# Mutating a nanobody against a phytoplasma DUF2963 protein

The target was a DUF2963 domain-containing protein from *Candidatus* Phytoplasma sp. AldY-WA1.

Target sequence: MKFKKHTRKHGYKIIEEYNSNNQLIKQTTYYTDDKTIWYITEYNEHGKLIKETTYNFDGTINCIKEFNEDKKIIKKTCYYFNYKTI

Starting nanobody, numbered sequentially along the chain: QVQLVESGGGLVQTGDSLRLSCAASGRTLFESNNGWFRQAPGKERELVAAIGGFGDSTYYADFAKGRFTISRDNAKNMLYLRMSSLKPEDTAVYYCAAEDPDTPPNAEELFDYWGQGTQVTVSS

Predicted complex (target, then binder):
């Protein structure tokens, strides 16, 4: 990682992380409180999306998705949030 | 092919309560994040409340905390927003929104599917 860039899109805080070749390798997007991570996307050295982690509002993992070069999901792992059995 | 149809908007007075409904078809709401957004004239669309996939993790914008409640009926595939203690500043078009669980989140739009909106007008 070479540097971080703080941006805002449609009111959402975004932190972008770049490698030494100025290629985006990771993006962290926050909920509108600017504190709670909503999702993280990770990219390879060719700028292709390889992984997305979506978080619940308490910071636990909701889903992890892995992608091929055509942005198709090749693996998806999701966890039930605070599910109660009656 | 997800379709979202909002209902329940209207003209109400300050202090009133109102329940918005969103009927979803094409895909189940349970498997993705869903949300309610609002847009007042001349302002950007803003998140009101969100509910997570695979459970009921909820998030509220500061202005909504303590006054609004998001909920989802998974059997009916319905999303709700119960609004209480309404103020003139809550006047806006309210939109139901849902993610596509099979694509990456879209930071440009935040959600992949949007309803046409329902008007809520709160008079003094």
């Amino acid at each position: 990682m070479k540097f971080k860039k703080h941006t805002r899109k449609h009111g959402y805080k975004i932190i972008e992380e770049y490698n030494s070749n100025n290629q985006l390798i990771k993006q962290t997007t926050y909920y509108t409180d600017d504190k709670t991570i909503w999702y993280i996307t990770e990219y390879n050295e060719h700028g292709k999306l390889i992984k997305e982690t979506t978080y619940n509002f308490d910071g636990t993992i909701n889903c992890i998705k892995e992608f091929n070069e055509d942005k198709k999901i090749i693996k998806k792992t999701c966890y039930y949030f605070n599910y109660k059995t009656i | 092919q997800v379709q979202l149809v909002e209902s329940g908007g209207g003209l109400v007075q300050t202090g009133d309560s109102l329940r918005l409904s969103c009927a979803a078809s094409g895909r189940t709401l349970f498997e993705s994040n869903n949300g309610w957004f609002r847009q007042a004239p001349g302002k950007e669309r803003e998140l009101v409340a969100a509910i997570g996939g695979f459970g009921d993790s909820t998030y509220y914008a500061d202005f909504a905390k303590g006054r609004f409640t998001i909920s989802r009926d998974n059997a009916k595939n319905m999303l709700y927003l119960r609004m209480s203690s309404l103020k003139p500043e809550d006047t806006a078009v309210y939109y139901c929104a849902a993610e596509d669980p099979d694509t990456p989140p879209n930071a440009e739009e935040l959600f992949d599917y949007w309803g046409q909106g329902t008007q809520v007008t709160v008079s003094s």

All structures and binding outcomes here were computed, not measured.

## 1. Positions 52, 59, 107 and 108

The binder received tryptophan in place of Gly52, isoleucine in place of Tyr59, glycine in place of Ala107 and isoleucine in place of Glu108. In CDR2, Tyr59 had packed against target Tyr31, Asp33 and Phe57 and hydrogen-bonded to Thr32 and Asp33. In CDR3, Glu108 had formed a salt bridge with target Lys9. The other two made only light contact.

Predicted engagement with the target faded sharply, and no reliable pose emerged. Losing both an aromatic ring and a charge pair may have contributed.

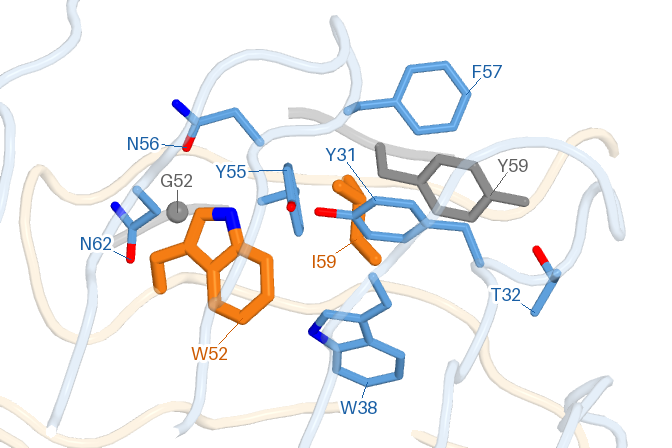
Isoleucine in place of Tyr59 and tryptophan in place of Gly52 near target Tyr31, Thr32 and Phe57, with old side chains gray, new ones orange and target residues blue. Here and below, any dashes link polar atoms that lie close in one sampled model; the text goes by what most predictions agree on, which may be fewer bonds.

## 2. Positions 54, 104 and 108

This variant had leucine in place of Phe54, threonine in place of Pro104 and aspartate in place of Glu108, the partner of target Lys9. Phe54 had rested on target Cys63, Cys78 and Tyr80, and Pro104 on target Leu49 and Phe67.

The modelled interaction was undermined, leaving the pose uncertain. Aspartate kept the charge, so suspicion fell more on the two lost rings.

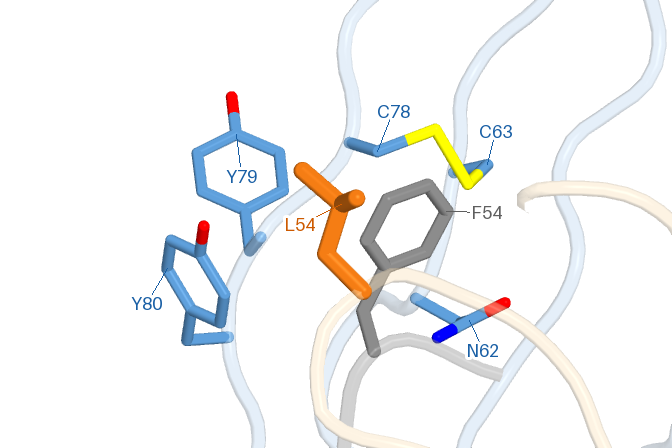
Leucine in place of Phe54 near target Cys63, Cys78 and Tyr80.

## 3. Positions 54, 99 and 104

Next came isoleucine in place of Phe54, phenylalanine in place of Glu99 and valine in place of Pro104. Glu99 had no steady contact, while the other two covered the hydrophobic patches around target Cys78 and Phe67.

According to the prediction, the binder became much worse at holding the target and had no dependable pose. All the replacements were hydrophobic, suggesting that shape mattered too.

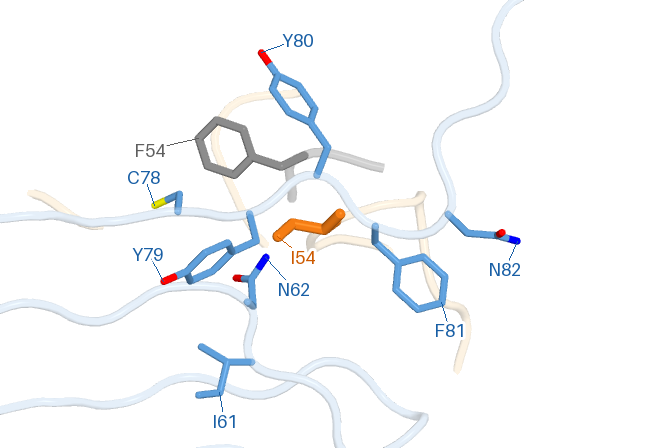
Isoleucine in place of Phe54, laid onto the parent's pose near target Cys78, Tyr80 and Phe81.

## 4. Positions 51, 54, 55 and 110

The mutations were threonine in place of Ile51, proline in place of both Phe54 and Gly55, and isoleucine in place of Leu110. Ile51 and Gly55 had only brushed the target. Phe54 shared a backbone hydrogen bond with target Phe81, and Leu110 lay against target Tyr12 and Trp38.

Engagement likely weakened, and the pose was unresolved. Proline lacks a backbone NH and restricts the chain, so two in succession may have distorted CDR2.

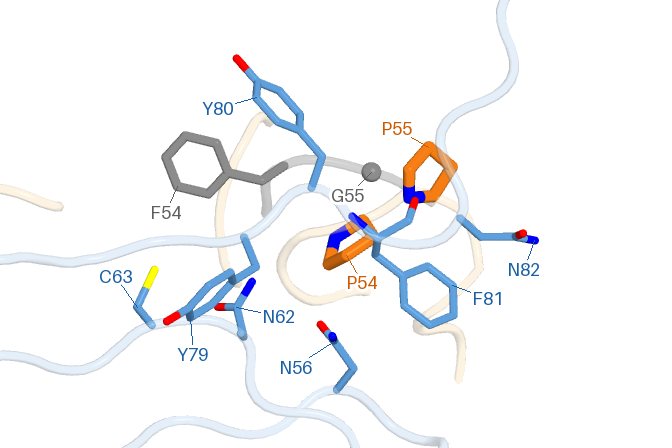
Prolines in place of Phe54 and Gly55, laid onto the parent's pose near target Asn62, Tyr80 and Phe81.

## 5. Positions 53, 57 and 103

Proline went in place of Gly53, Ser57 and Thr103. The Gly53 backbone had hydrogen-bonded to target Asn62. Ser57 had bonded to the backbone of target Phe57 and packed against Asn56, Phe57 and Phe81, whereas Thr103 was peripheral.

With these prolines, the predicted interaction was severely undermined. No clear pose remained, perhaps because CDR2 could no longer present its hydrogen-bonding groups.

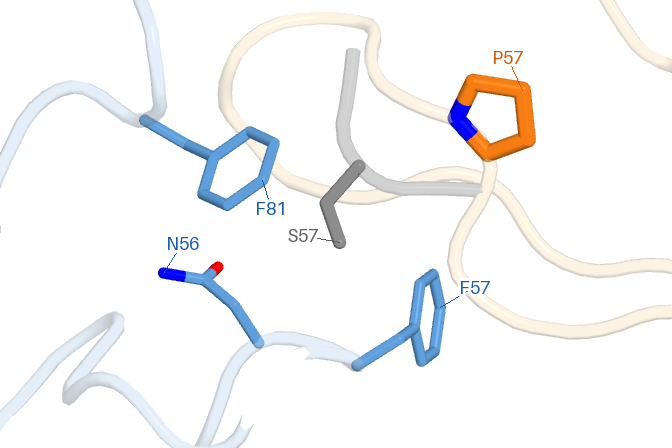
Proline in place of Ser57, laid onto the parent's pose near target Asn56, Phe57 and Phe81.

## 6. Positions 33, 54, 56 and 110

This variant carried isoleucine in place of Asn33, valine in place of Phe54, methionine in place of Asp56 and isoleucine in place of Leu110. Asn33, in CDR1, and Asp56 had grazed the target, while Phe54 and Leu110 packed against it.

The binder was predicted to hold the target less well, with no trustworthy pose. Valine may have been too short to cover the target's Cys63 and Cys78.

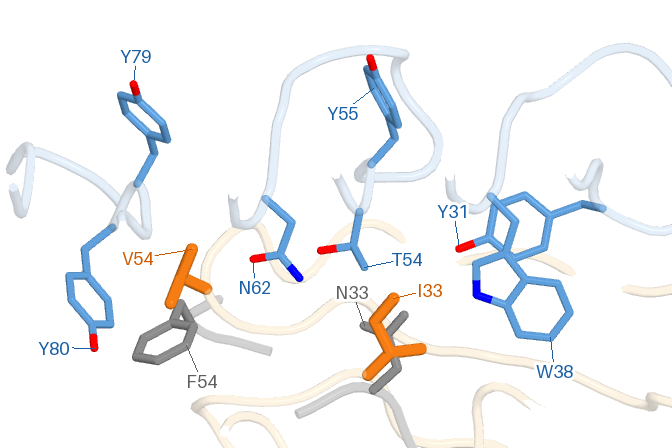
Valine in place of Phe54 and isoleucine in place of Asn33 near target Trp38, Asn62 and Tyr80.

## 7. Positions 105 and 108

CDR3 received histidine in place of Pro105 and aspartate in place of Glu108. Pro105 had lain against target Tyr39 and Glu52, and Glu108 had bound target Lys9 and the loop residue His10.

Predicted engagement intensified, and this variant became the parent. His105 kept the earlier packing, reached target Trp38 and hydrogen-bonded to Glu52 through both backbone and side chain. Asp108 retained both bonds, and binder Glu99 gained one to target Trp38. A ring that also donates hydrogen bonds plausibly suited this mixed aromatic and acidic patch, though neither mutation was tested alone.

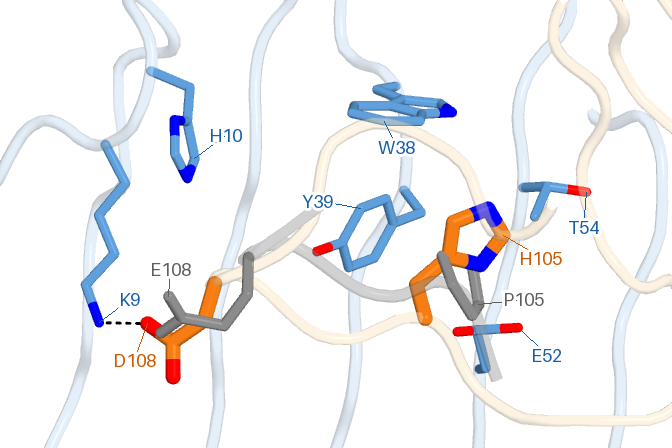
Histidine in place of Pro105 and aspartate in place of Glu108 near target Lys9, Trp38, Tyr39 and Glu52.

## 8. Positions 53, 55, 99 and 104

The new parent received asparagine in place of Gly53, aspartate in place of Gly55, histidine in place of Glu99 and methionine in place of Pro104. Gly53 and Glu99 had hydrogen-bonded to target Asn62 and Trp38, respectively. Gly55 skimmed target Phe81, and Pro104 sat on target Leu49 and Phe67.

The computed interaction was badly undermined, and the pose became uncertain. Larger residues may have crowded CDR2, while methionine lacked proline's rigidity.

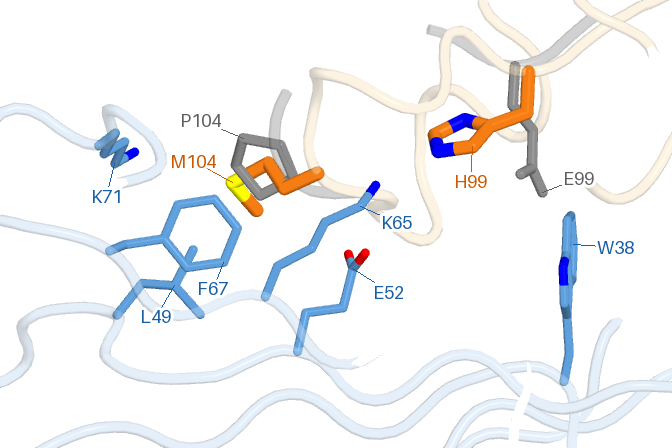
Methionine in place of Pro104 and histidine in place of Glu99 near target Trp38, Leu49 and Phe67.

## 9. Positions 52 and 104

This variant had tryptophan in place of Gly52, which had brushed target Phe57, and glutamate in place of Pro104, which had covered target Leu49 and Phe67.

The prediction made it far worse at holding the target and gave no reliable pose. Tryptophan may not have fitted, and a charge was probably ill suited to the hydrophobic patch.

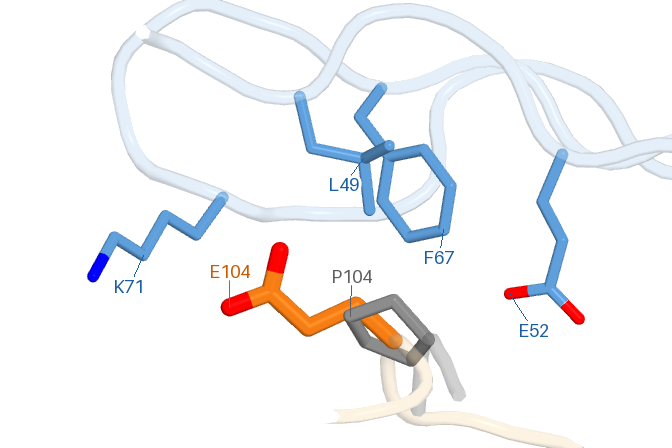
Glutamate in place of Pro104 near target Leu49, Glu52 and Phe67.

## 10. Positions 99 and 102

The mutations were proline in place of Glu99, which had bonded to target Trp38, and glutamate in place of Asp102, which lay loosely beside target Ile73 and Lys76.

Engagement likely faded. Pro99 made no steady contact, Glu102 only grazed the target, and binder Pro101 lost a backbone hydrogen bond to target Lys76. Proline may have shifted CDR3.

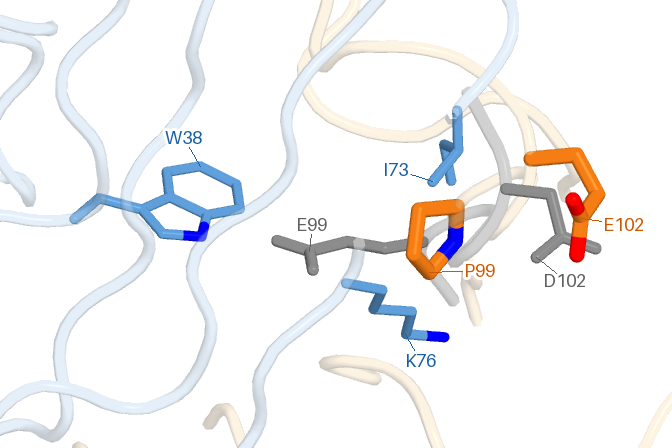
Glutamate in place of Asp102 and proline in place of Glu99 near target Trp38, Ile73 and Lys76.

## 11. Positions 55, 59 and 99

The binder took glutamate in place of Gly55, threonine in place of Tyr59 and valine in place of Glu99. Gly55 had skimmed target Phe81, Tyr59 had spanned target Tyr31, Asp33 and Phe57, and Glu99 had bonded to target Trp38.

These mutations greatly undermined the predicted interaction, leaving no settled pose. Threonine offered a hydroxyl, but presumably lacked tyrosine's reach and flat surface.

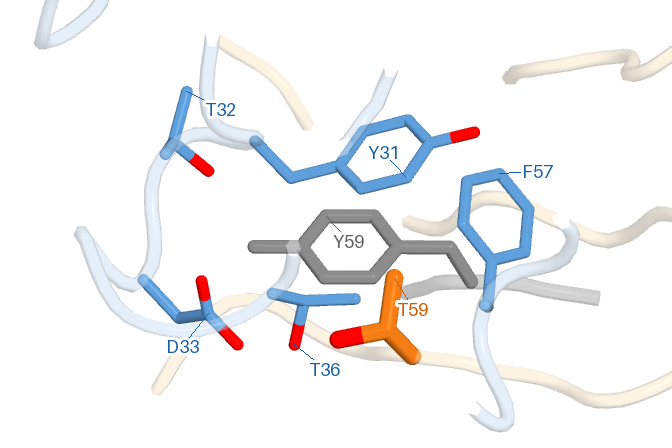
Threonine in place of Tyr59 near target Tyr31, Asp33 and Phe57.

## 12. Positions 53, 59 and 110

This variant had serine in place of Gly53, lysine in place of Tyr59 and histidine in place of Leu110. Gly53 had bonded to target Asn62, Tyr59 had covered target Tyr31, Asp33 and Phe57, and Leu110 had packed against target His10 and Tyr12.

Its predicted hold was much worse and its pose unclear. Although lysine could in principle pair with target Asp33, both packing positions probably missed their hydrophobic surfaces.

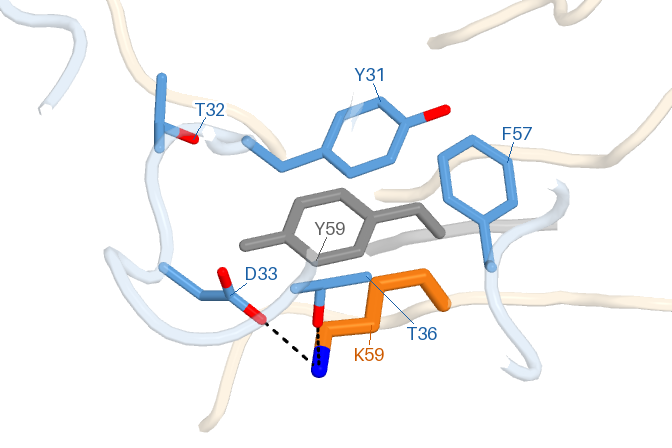
Lysine in place of Tyr59 near target Tyr31, Asp33 and Phe57.

## 13. Positions 54, 107 and 111

The mutations were tyrosine in place of Phe54, valine in place of Ala107 and tyrosine in place of Phe111. Phe54 had rested on target Cys63 and Cys78, the Ala107 backbone had bonded to target Tyr39, and Phe111 had packed against target Trp38.

Modelled engagement intensified, making this the parent. Both tyrosines preserved the earlier contacts, and Tyr54 also met target Tyr80. Val107 kept its hydrogen bond and packed against target Lys9, Tyr12, Ile14 and Thr29, although binder Asp108 lost its bond to target His10. Filling this hollow was a plausible but unisolated source of the gain.

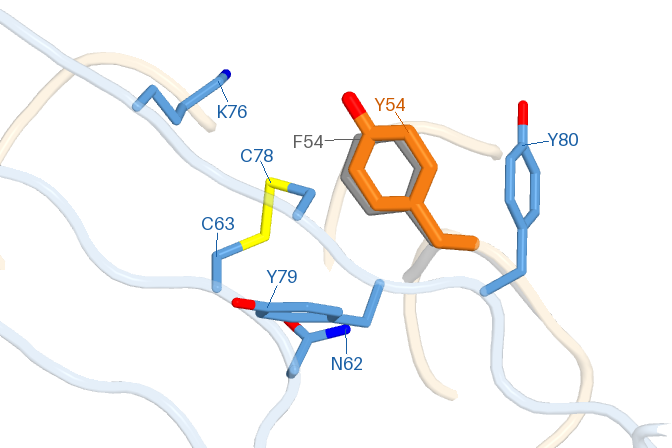
Tyrosine in place of Phe54 near target Cys63, Cys78 and Tyr80.

## 14. Positions 33, 52, 53 and 103

This parent received aspartate in place of Asn33, threonine in place of Gly52, alanine in place of Gly53 and arginine in place of Thr103. The first two had made glancing contacts. The backbones of Gly53 and Thr103 had bonded to target Asn62 and Lys65, respectively.

The predicted interaction was reinforced, and the variant became the parent. Binder Asp33 hydrogen-bonded to target Trp38 and Thr52 to target Asn56. Ala53 kept its bond, and Asp108 regained target His10. These gains apparently outweighed the losses: Arg103 only brushed target Lys65, while binder Ala50, Glu99 and Asp102 gave up contacts with target Phe57, Trp38 and Lys76, respectively. Threonine may have fitted where tryptophan was too bulky.

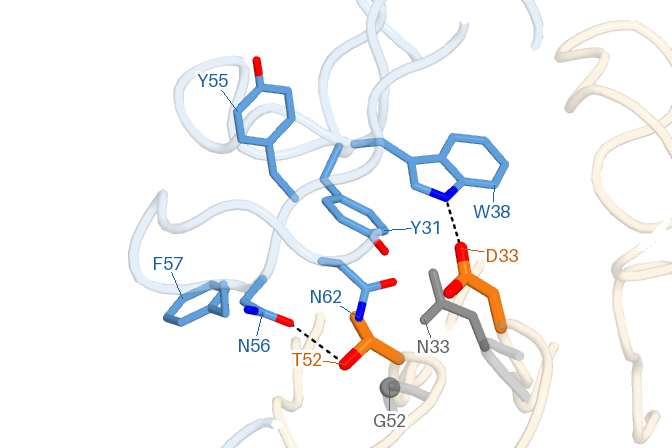
Aspartate in place of Asn33 and threonine in place of Gly52 near target Trp38, Asn56 and Phe57.

## 15. Positions 55, 99 and 103

Next came threonine in place of Gly55, aspartate in place of Glu99 and leucine in place of Arg103. These had lightly touched target Phe81, Trp38 and Lys65, respectively.

The binder was predicted to hold the target about as well as before, and the parent was kept. Thr55 hydrogen-bonded to target Asn56 and Asn62 and packed against Tyr80, while Asp99 and Leu103 added no contacts. Binder Phe30 lost its packing on target Tyr80, and Thr52 and Tyr54 lost their hydrogen bonds, so gains and losses seemed to cancel.

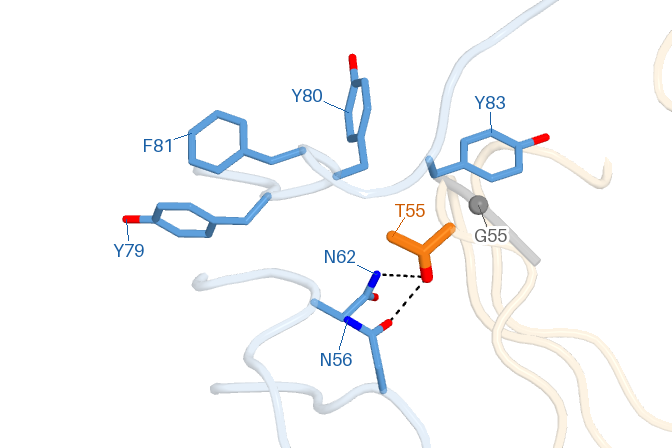
Threonine in place of Gly55 near target Asn56, Asn62 and Tyr80.

## 16. Positions 54 and 102

This variant had glutamate in place of Tyr54, which had covered target Cys63, Cys78 and Tyr80 and bonded to Phe81, and glycine in place of Asp102, which had grazed target Ile73.

Predicted engagement faded sharply. Glu54 formed a salt bridge with target Lys76 but kept only Cys78 of the old contacts, and Gly102 remained peripheral. Binder Asp33 and Thr52 lost their hydrogen bonds, and Val107 left target Ile14. An added charge pair apparently could not replace aromatic packing.

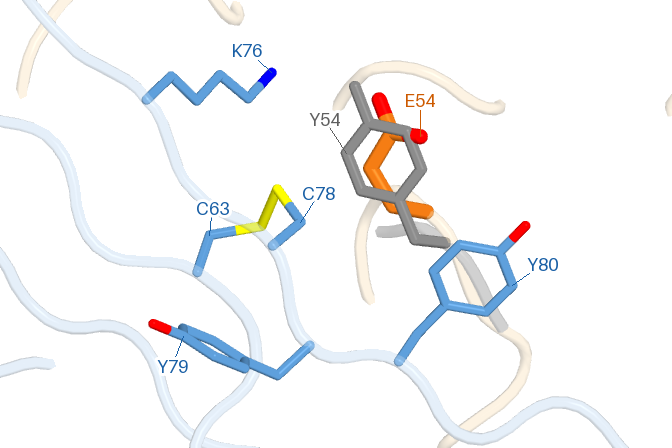
Glutamate in place of Tyr54 near target Cys63, Lys76, Cys78 and Tyr80.

## The best design

Variant 14, which also carried the mutations of variants 7 and 13, was best overall. It was predicted to bind far better than the start, with moderate confidence in its interface.

Final sequence: QVQLVESGGGLVQTGDSLRLSCAASGRTLFESDNGWFRQAPGKERELVAAITAYGDSTYYADFAKGRFTISRDNAKNMLYLRMSSLKPEDTAVYYCAAEDPDRPHNVDELYDYWGQGTQVTVSS

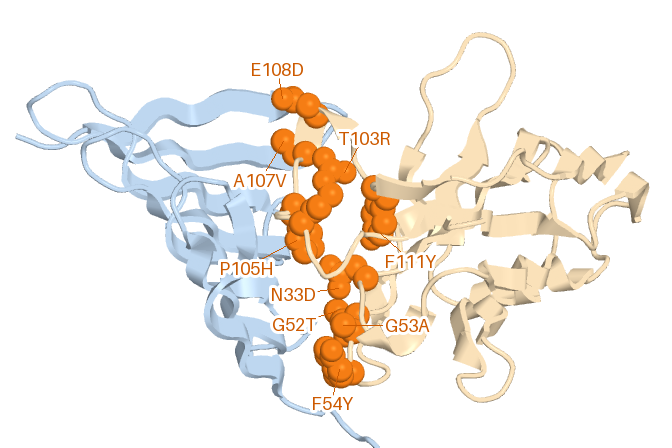
The final complex, with the target pale blue, the binder pale orange and side chains that differ from the start as orange spheres.

## What the predictions favored

Because mutations always came in groups, these preferences are inferences. In CDR2, the predictions favored an aromatic residue at 54 over target Cys63, Cys78 and Tyr80, and tyrosine at 59 against target Tyr31 and Phe57. Small residues suited the positions nearby: Thr52, Ala53 and Ser57 hydrogen-bonded to target Asn56, Asn62 and Phe57.

In CDR3, they favored proline at 104 on target Leu49 and Phe67, histidine at 105 beside target Glu52, valine at 107 against target Tyr12 and Ile14, an acid at 108 for target Lys9, and leucine at 110 on target Tyr12. Target Trp38 took a hydrogen bond from the pairing with binder Asp33 and packed against an aromatic ring at 111.

The changes to avoid were those that recurred in variants with weaker predicted binding: removing the aromatic ring at 54 or 59, replacing Pro104 or Leu110, putting tryptophan at 52 or an acid at 55, and adding prolines to CDR2.